A tryptophan, set on a helix between two glutamines and accompanied by several other aromatic side chains, marked the surface of the target, the damage-inducible protein DinB from Acinetobacter. A minibinder of 66 residues was modelled against this largely helical site and altered one change at a time. Each round was compared with the best design so far, termed the reference. All structures described here, and all gains, losses and ties in binding, were computed rather than measured.

Target sequence: MSTSFKHYFLMMAYYNQWANQKLFAALSNLTEAQLNQDGGAYFRTVLHTANHLLIGDILWFERIRGLEPSNYALDDLIYTELKQLKQARFELDVRLLDLIMQSEPIKFDHFIKYLRRGQFYTEPLHEILAHIFNHQAHHRGQMHSMLHALTGESLELDLIFFQREYSHIYRLPQI

Starting binder sequence: MEDIEIVFFNYDKDDGKPYVVIAYSDGSGDELSLEEALKLLKEYKEDNEDDSFIESVIKFLEELLK

The predicted pose of the binder on its target:
């Protein structure tokens, strides 16, 4: 049995839950001053980077589901407390997993149309999902780097570590 | 007392029912039904009153079990 987009993105969605929970557990030890400290990242701080990442995923989720788009700018600070971000991140990660689980395999080749800044775009679902998880990894790396600079703490967030420990939750039985 | 490190939602490959995987800081884990996970997390919360993540998971489980 060959791997499908559905199987691949289920793995990525499970990894996303794992990686975000590990990161946010470590971020929970930062003070408010540290969360708001300019760490040199594109969005400057851990708090802003976490907000951006959440907003990006909310907007993509809405586009995929055909929902009315939320009125967020990509640099908005919609949650000022890490506990609110952690809750929203957890819930959205579960909903993203559920979206992938409930999608028929053919749906990953279907095109999503959406409007952004007065311009229409059309992309297949599998390219949008690839972007979502790549964008997650990109900004998770920025937050991890800032965490390390603030505390000296390092996390083992590589996908391969998740796969070695948790392949049993997503991998199909061998035939 | 082992601290909870990770909470996964998963689906059983054979019957498709949702379940929860809890990973603890000592490397051990539990695989629980939604109802079992809710009970365990409520008991955990009694000793960990300020854990807002666990409160969020409990609330989410309660919504799923309605």
């Amino acid at each position: 049995m060959s791997t499908s987009f559905k199987h691949y993105f289920l793995m990525m969605a499970y990894y996303n839950q794992w990686a975000n929970q590990k990161l946010f557990a470590a971020l929970s030890n930062l003070t408010e001053a540290q969360l708001n400290q300019d760490g040199g990242a594109y969005f400057r701080t851990v708090l802003h980077t976490a907000n951006h990442l959440l907003i990006g995923d909310i907007l993509w989720f809405e586009r995929i589901r055909g929902l009315e788009p939320s009125n967020y700018a990509l640099d908005d600070l919609i949650y000022t407390e890490l506990k609110q971000l952690k809750q929203a991140r957890f819930e959205l990660d579960v909903r993203l997993l559920d979206l992938i689980m409930q999608s028929e395999p053919i749906k990953f080749d279907h095109f999503i149309k959406y409007l952004r800044r007065g311009q229409f775009y059309t992309e297949p679902l599998h390219e949008i999902l690839a972007h979502i998880f790549n964008h997650q990894a990109h900004h998770r790396g920025q937050m991890h780097s800032m965490l390390h600079a603030l505390t000296g703490e390092s996390l083992e967030l590589d996908l391969i570590f998740f796969q070695r420990e948790y392949s049993h939750i997503y991998r199909l039985p061998q035939i | 007392m082992e601290d909870i490190e990770i909470v996964f939602f998963n689906y059983d490959k054979d019957d498709g029912k949702p379940y929860v995987v809890i990973a603890y800081s000592d490397g051990s884990g539990d695989e629980l039904s939604l109802e079992e996970a809710l009970k365990l997390l409520k008991e955990y919360k009694e000793d960990n009153e300020d854990d807002s993540f666990i409160e969020s998971v409990i609330k989410f489980l309660e919504e799923l079990l309605k």

In the starting model, the binder's first strand ran along the target helix bearing Tyr14, Gln17, Trp18 and Gln21. The binder's second helix lay against target Phe90 and its neighbours, while the loop after the first strand reached target residues His168 to Arg171.

The first round introduced Glu31→Thr into the binder's third strand, where the glutamate had only grazed target His168. The predicted interface was about as good as that of the reference, and the change was not kept. Threonine found no steady partner, and binder Phe8 lost its contact with target Gln17. The glutamate had probably contributed little from this peripheral position.

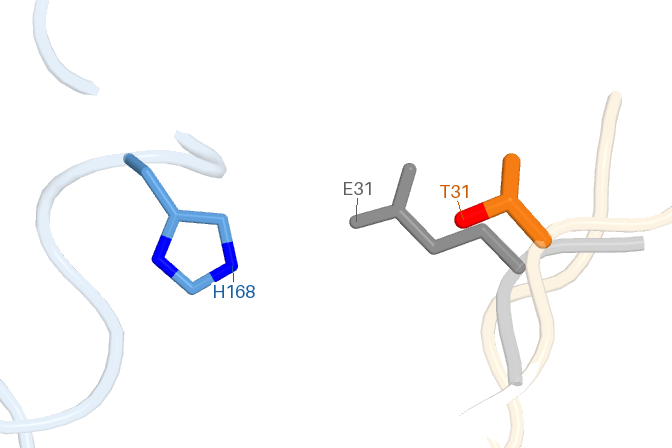
Glu31→Thr beside target His168, with the old side chain in gray, the new one in orange and the target in blue. The close-ups each come from a single predicted structure, whose polar contacts are dashed; a bond that most other predictions lack is treated as absent in the text.

Ala23→Ile enlarged a residue in the binder's second strand that had scarcely reached target Tyr166. The modelled hold on the target was essentially unchanged, so alanine stayed. Isoleucine did settle against the tyrosine, but this extra nonpolar contact was apparently worth too little to alter the outcome.

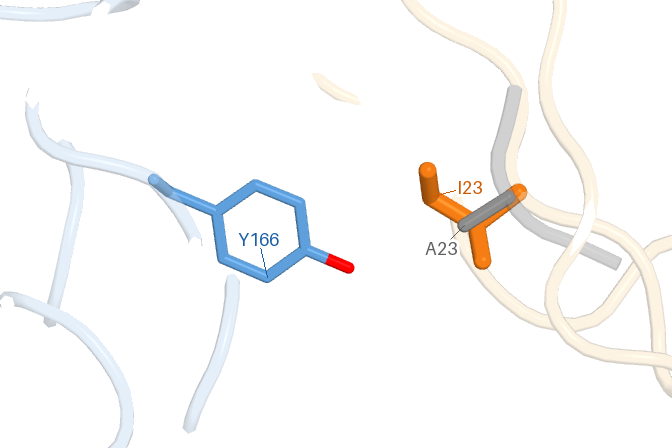
Ala23→Ile, shown with target Tyr166.

In the first strand, Phe8→Gln replaced a binder ring that had rested among target Gln17, Trp18, Phe162 and Tyr166. The variant was predicted to match the reference and was set aside. Glutamine retained the contact with Gln17 and formed a hydrogen bond to the backbone of target Tyr14. Binder Tyr11 also gained a backbone hydrogen bond to that tyrosine and a contact with target Leu97, while binder Asn10 lost its hydrogen bond to Tyr14. The new interactions may have offset the loss of aromatic packing.

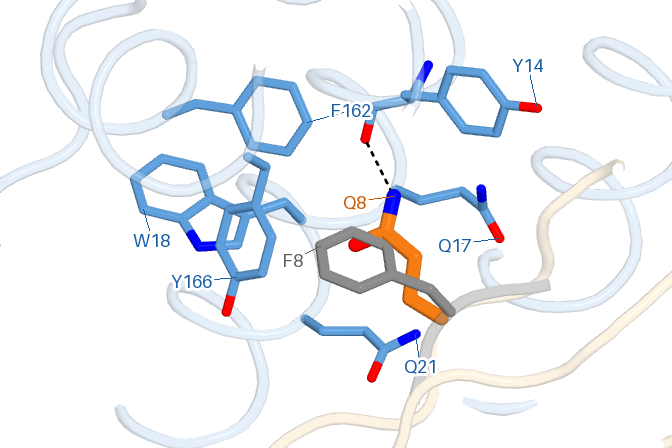
Phe8→Gln among target Tyr14, Gln17, Trp18, Gln21, Phe162 and Tyr166.

The same phenylalanine, with its largely aromatic surroundings, was next changed by Phe8→Asn. Predicted binding was impaired, and phenylalanine was retained. The variant could not be placed reliably on the target, leaving its contacts unknown. Asparagine carries the same amide as glutamine on a shorter chain, so it may have given up the ring's packing without reaching the compensating partners.

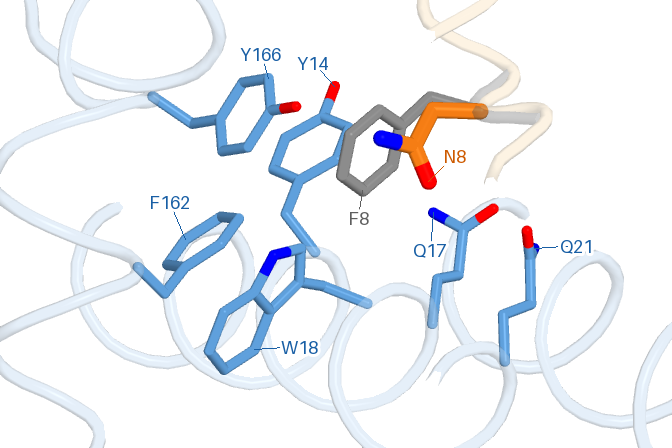
Phe8→Asn laid onto the earlier design's pose, with target Tyr14, Gln17, Trp18, Gln21, Phe162 and Tyr166.

Phe53→Gln altered the binder's second helix, where the ring had touched target Gln21, Lys86 and Phe90. Computed binding was judged equivalent, and the reference stood. Glutamine still met Gln21 and Lys86 but no longer Phe90. Elsewhere, binder Ser52 gained a hydrogen bond to target Lys86 and binder Ala23 came against target Tyr166, which perhaps made up the difference.

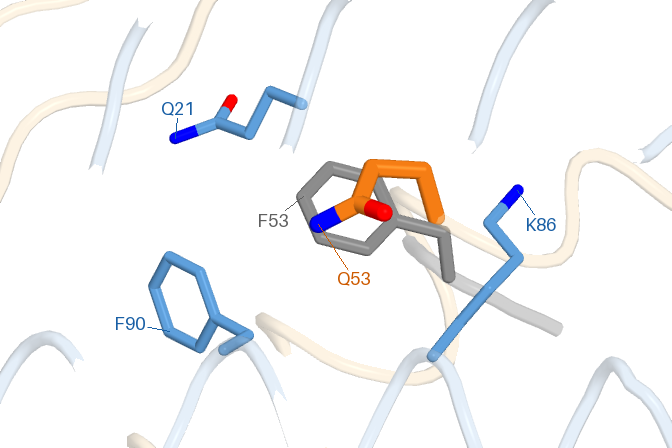
Phe53→Gln with target Gln21, Lys86 and Phe90.

One turn along that helix, Ser56→Gln lengthened a binder residue that had both touched and hydrogen-bonded to target Gln87. The interface was estimated to be on a par with that of the reference, and serine remained. Glutamine lay against Gln87 without the hydrogen bond; binder Tyr11 gained target Leu97 as a neighbour, and binder Phe53 parted from target Gln21. The serine's hydrogen bond thus seemed dispensable, as such bonds often are when water can take over.

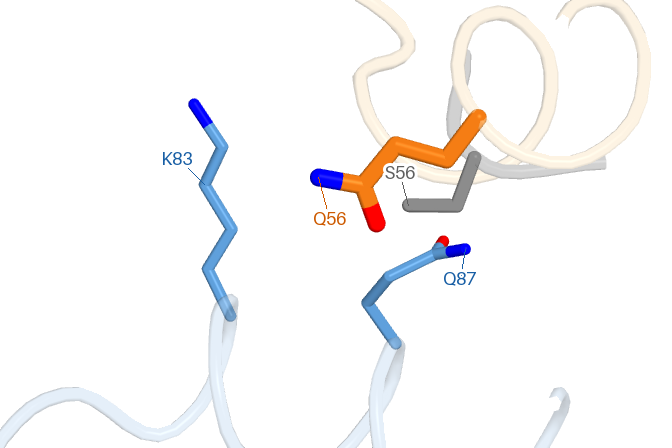
Ser56→Gln near target Lys83 and Gln87.

Phe9→Leu exchanged a ring in the binder's first strand that had leaned on target Phe90 and Val94. The binder's expected grip neither tightened nor loosened appreciably, and the change was dropped. Leucine kept only the Val94 contact, and binder Phe8 lost touch with target Phe162. A smaller hydrophobic side chain appeared to be sufficient here.

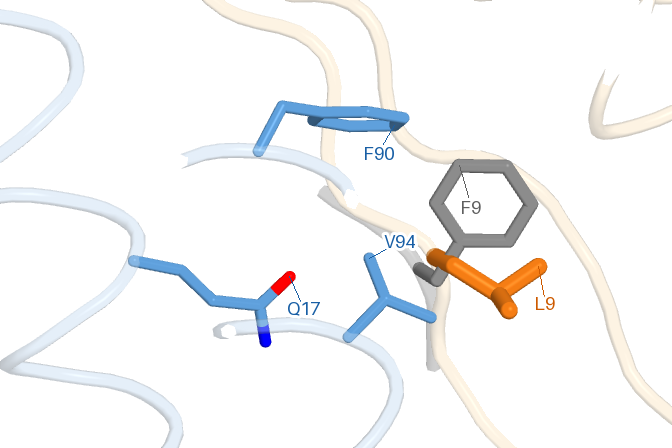
Phe9→Leu with target Gln17, Phe90 and Val94.

Val7→His concerned a residue of the same strand that had engaged target Gln21 through a backbone hydrogen bond. This binder underperformed the reference in the prediction and was discarded. No dependable bound arrangement emerged. Although histidine could in principle make the same backbone bond, the compact, β-branched valine favors strand geometry and may have helped hold that backbone in position.

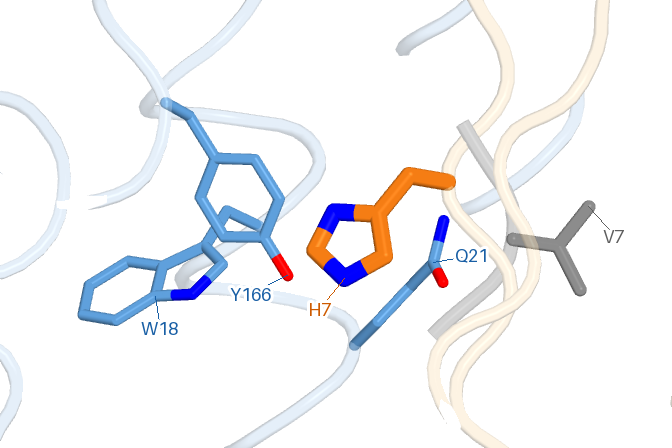
Val7→His superimposed on the earlier design's pose, with target Trp18, Gln21 and Tyr166.

Further along the strand, the binder was changed by Asn10→Val. The asparagine had hydrogen-bonded to target Tyr14 while lying against both that residue and target Ile169. A large enhancement of predicted binding followed, and the variant became the reference. Valine kept both neighbours without the hydrogen bond, and binder Tyr11 gained a backbone hydrogen bond to target Tyr14 and a contact with target Leu97. Those gains at Tyr11 had also appeared with Phe8→Gln, to no net benefit, so they were probably not the whole explanation. Valine plausibly offered both a better match to the hydrophobic surfaces of its neighbours and a steadier strand.

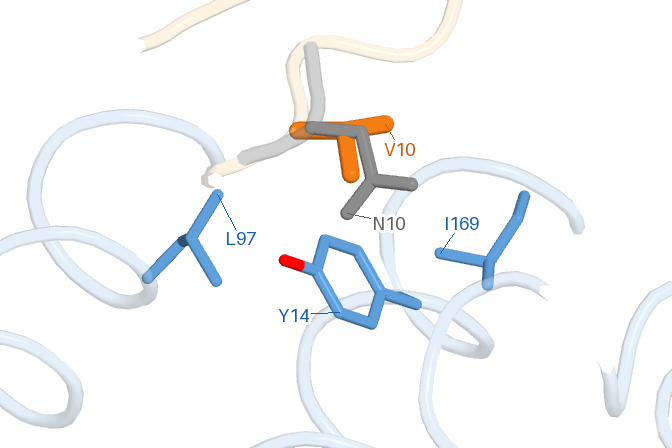
Asn10→Val with target Tyr14, Leu97 and Ile169.

With Val10 in place, Val7→Arg again replaced the binder valine linked to target Gln21 by a backbone hydrogen bond. Its computed binding was judged far worse, and Val7 was kept. As with histidine, the position of the binder on the target was uncertain. Both replacements were larger, more polar and without β-branching, and the two rounds could not separate crowding from polarity or a less stable strand.

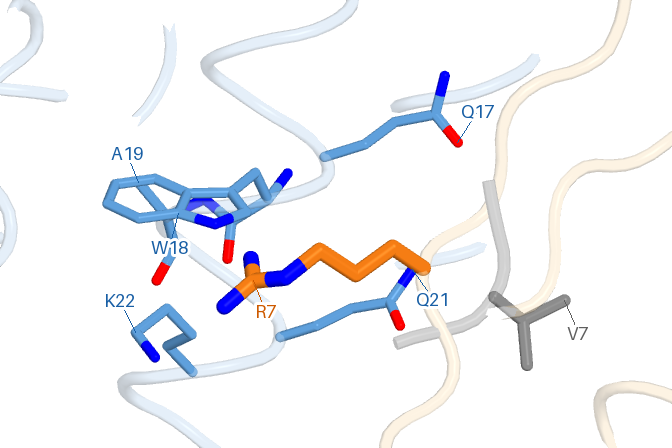
Val7→Arg laid onto the earlier design's pose, with target Gln17, Trp18, Ala19, Gln21 and Lys22.

Phe60→Tyr added a hydroxyl to a ring in the binder's second helix that rested on target Phe90 and Val94. The predicted interface was better than that of the reference, and the change was carried forward alongside Val10. Tyrosine preserved both contacts and added a hydrogen bond to target Asp98. Binder Phe9 traded target Val94 for Phe90, which binder Ser56 now also touched; binder Val21 met target Tyr166, and binder Lys13 left target Tyr170. The benefit most likely came from reaching a polar partner at the rim of a hydrophobic patch without sacrificing the ring, although the surrounding adjustments may have contributed.

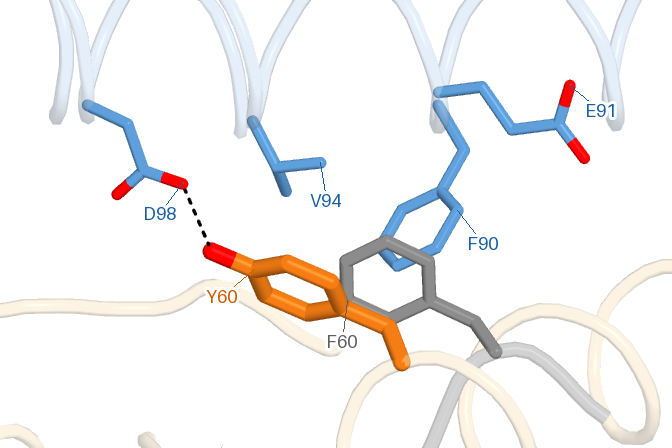
Phe60→Tyr with target Phe90, Glu91, Val94 and Asp98.

In the binder loop after the first strand, Lys13→Leu removed a residue that had hydrogen-bonded to the backbone of target His168 and lain against target Arg171. The modelled hold stayed much the same, and lysine was retained. Leucine contacted target Tyr170 instead, while binder Ser56 lost its packing against target Gln87. The loop seemed able to exchange polar for nonpolar contact at little cost.

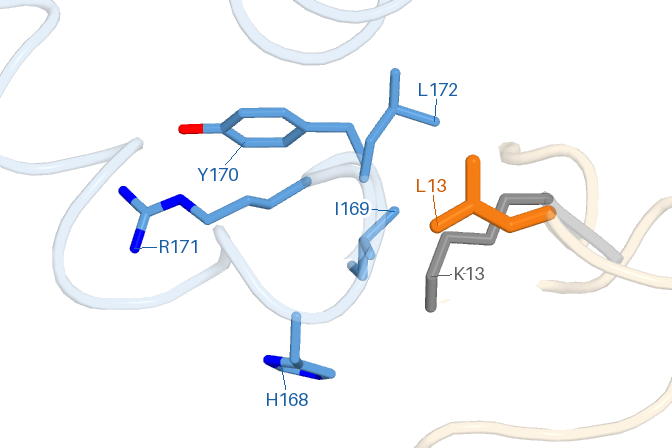
Lys13→Leu beside target His168, Ile169, Tyr170, Arg171 and Leu172.

Glu63→Arg reversed a charge in the binder's second helix, at a position with no persistent contact to the target. The variant was expected to bind about as well as the reference and was not adopted. Arginine likewise found no partner, which suggested that the sign of the charge mattered little away from the interface.

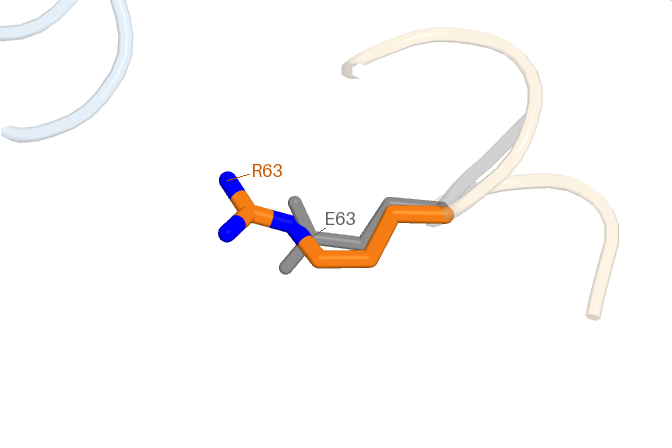
Glu63→Arg, with no target residue near enough to be drawn.

Ile6→Glu placed an acid in the binder's first strand, where isoleucine had nestled against target Trp18, Gln21 and Lys22. The result was a severe impairment of predicted binding, and isoleucine stayed. Glutamate still touched Gln21 and Lys22 and formed a salt bridge with the latter, but it lost Trp18; binder Phe9 regained target Val94. The salt bridge apparently could not repay the loss of hydrophobic cover on the tryptophan and the cost of drawing a charged group out of water.

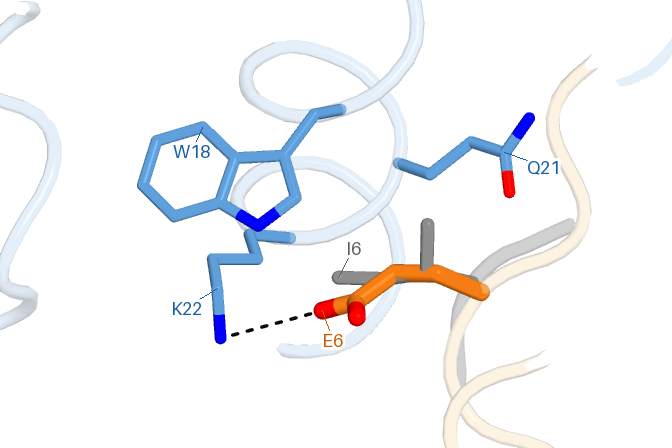
Ile6→Glu with target Trp18, Gln21 and Lys22.

Gly16→Ala added a methyl group in the binder's second strand, where glycine had only brushed target Met101. Computed binding was judged much worse, and the change was rejected. Alanine touched Met101 just as lightly, and binder Phe9 picked up target Val94, so the contacts did not explain the result. Glycine may have allowed a backbone conformation or a close fit within the binder that alanine could not.

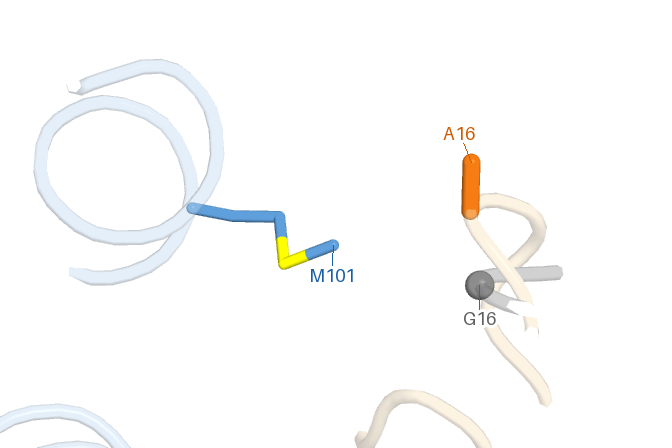
Gly16→Ala near target Met101.

Tyr11→Arg replaced a first-strand binder residue that had made a backbone hydrogen bond to target Tyr14, lain against target Leu97 and Met101, and hydrogen-bonded to target Asp98. The predicted interface was far poorer than that of the reference, and tyrosine was kept. Arginine preserved the backbone bond and the Met101 contact and formed a salt bridge with Asp98, but lost Leu97. As at binder position 6, a charge pair seemed a poor substitute for well-fitted nonpolar surface.

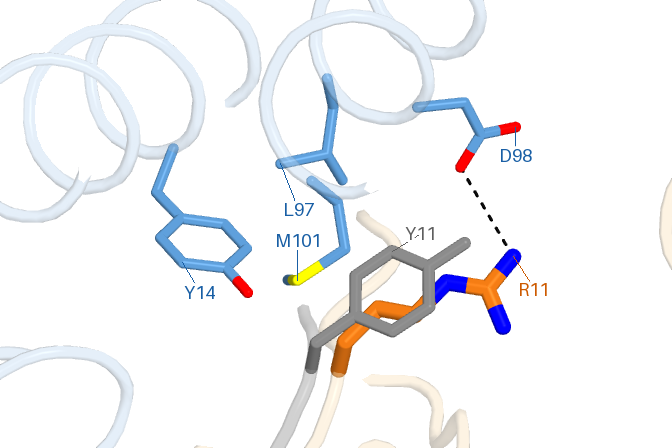
Tyr11→Arg with target Tyr14, Leu97, Asp98 and Met101.

The best design overall therefore carried Asn10→Val and Phe60→Tyr. It was predicted to bind far better than the starting binder, and its interface was modelled with confidence.

Final binder sequence: MEDIEIVFFVYDKDDGKPYVVIAYSDGSGDELSLEEALKLLKEYKEDNEDDSFIESVIKYLEELLK

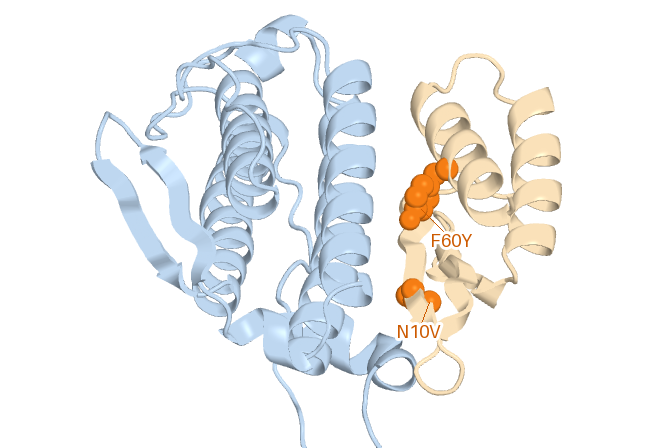
The whole final complex, with the target in pale blue, the binder in pale orange and the changed side chains, Val10 and Tyr60, as orange spheres.

Taken together, the predictions favored a binder whose first strand carried the interface, with backbone hydrogen bonds to target Tyr14, Gln17 and Gln21 supported by uncharged, mostly hydrophobic side chains. They preferred isoleucine at binder position 6 against target Trp18, a compact valine at position 7, and another valine at position 10 against target Tyr14 and Ile169. Tyrosine suited binder positions 11 and 60, where the rings covered target Leu97 and Met101 or Phe90 and Val94, respectively, while both residues hydrogen-bonded to target Asp98. Binder position 8 accepted phenylalanine or glutamine, and positions 9, 13, 23, 31, 53, 56 and 63 tolerated the single alternative tried at each without benefit. The predictions argued against the shorter amide at position 8, large polar residues at position 7, even a methyl group at Gly16, and the exchange of hydrophobic packing for a salt bridge at position 6 or 11.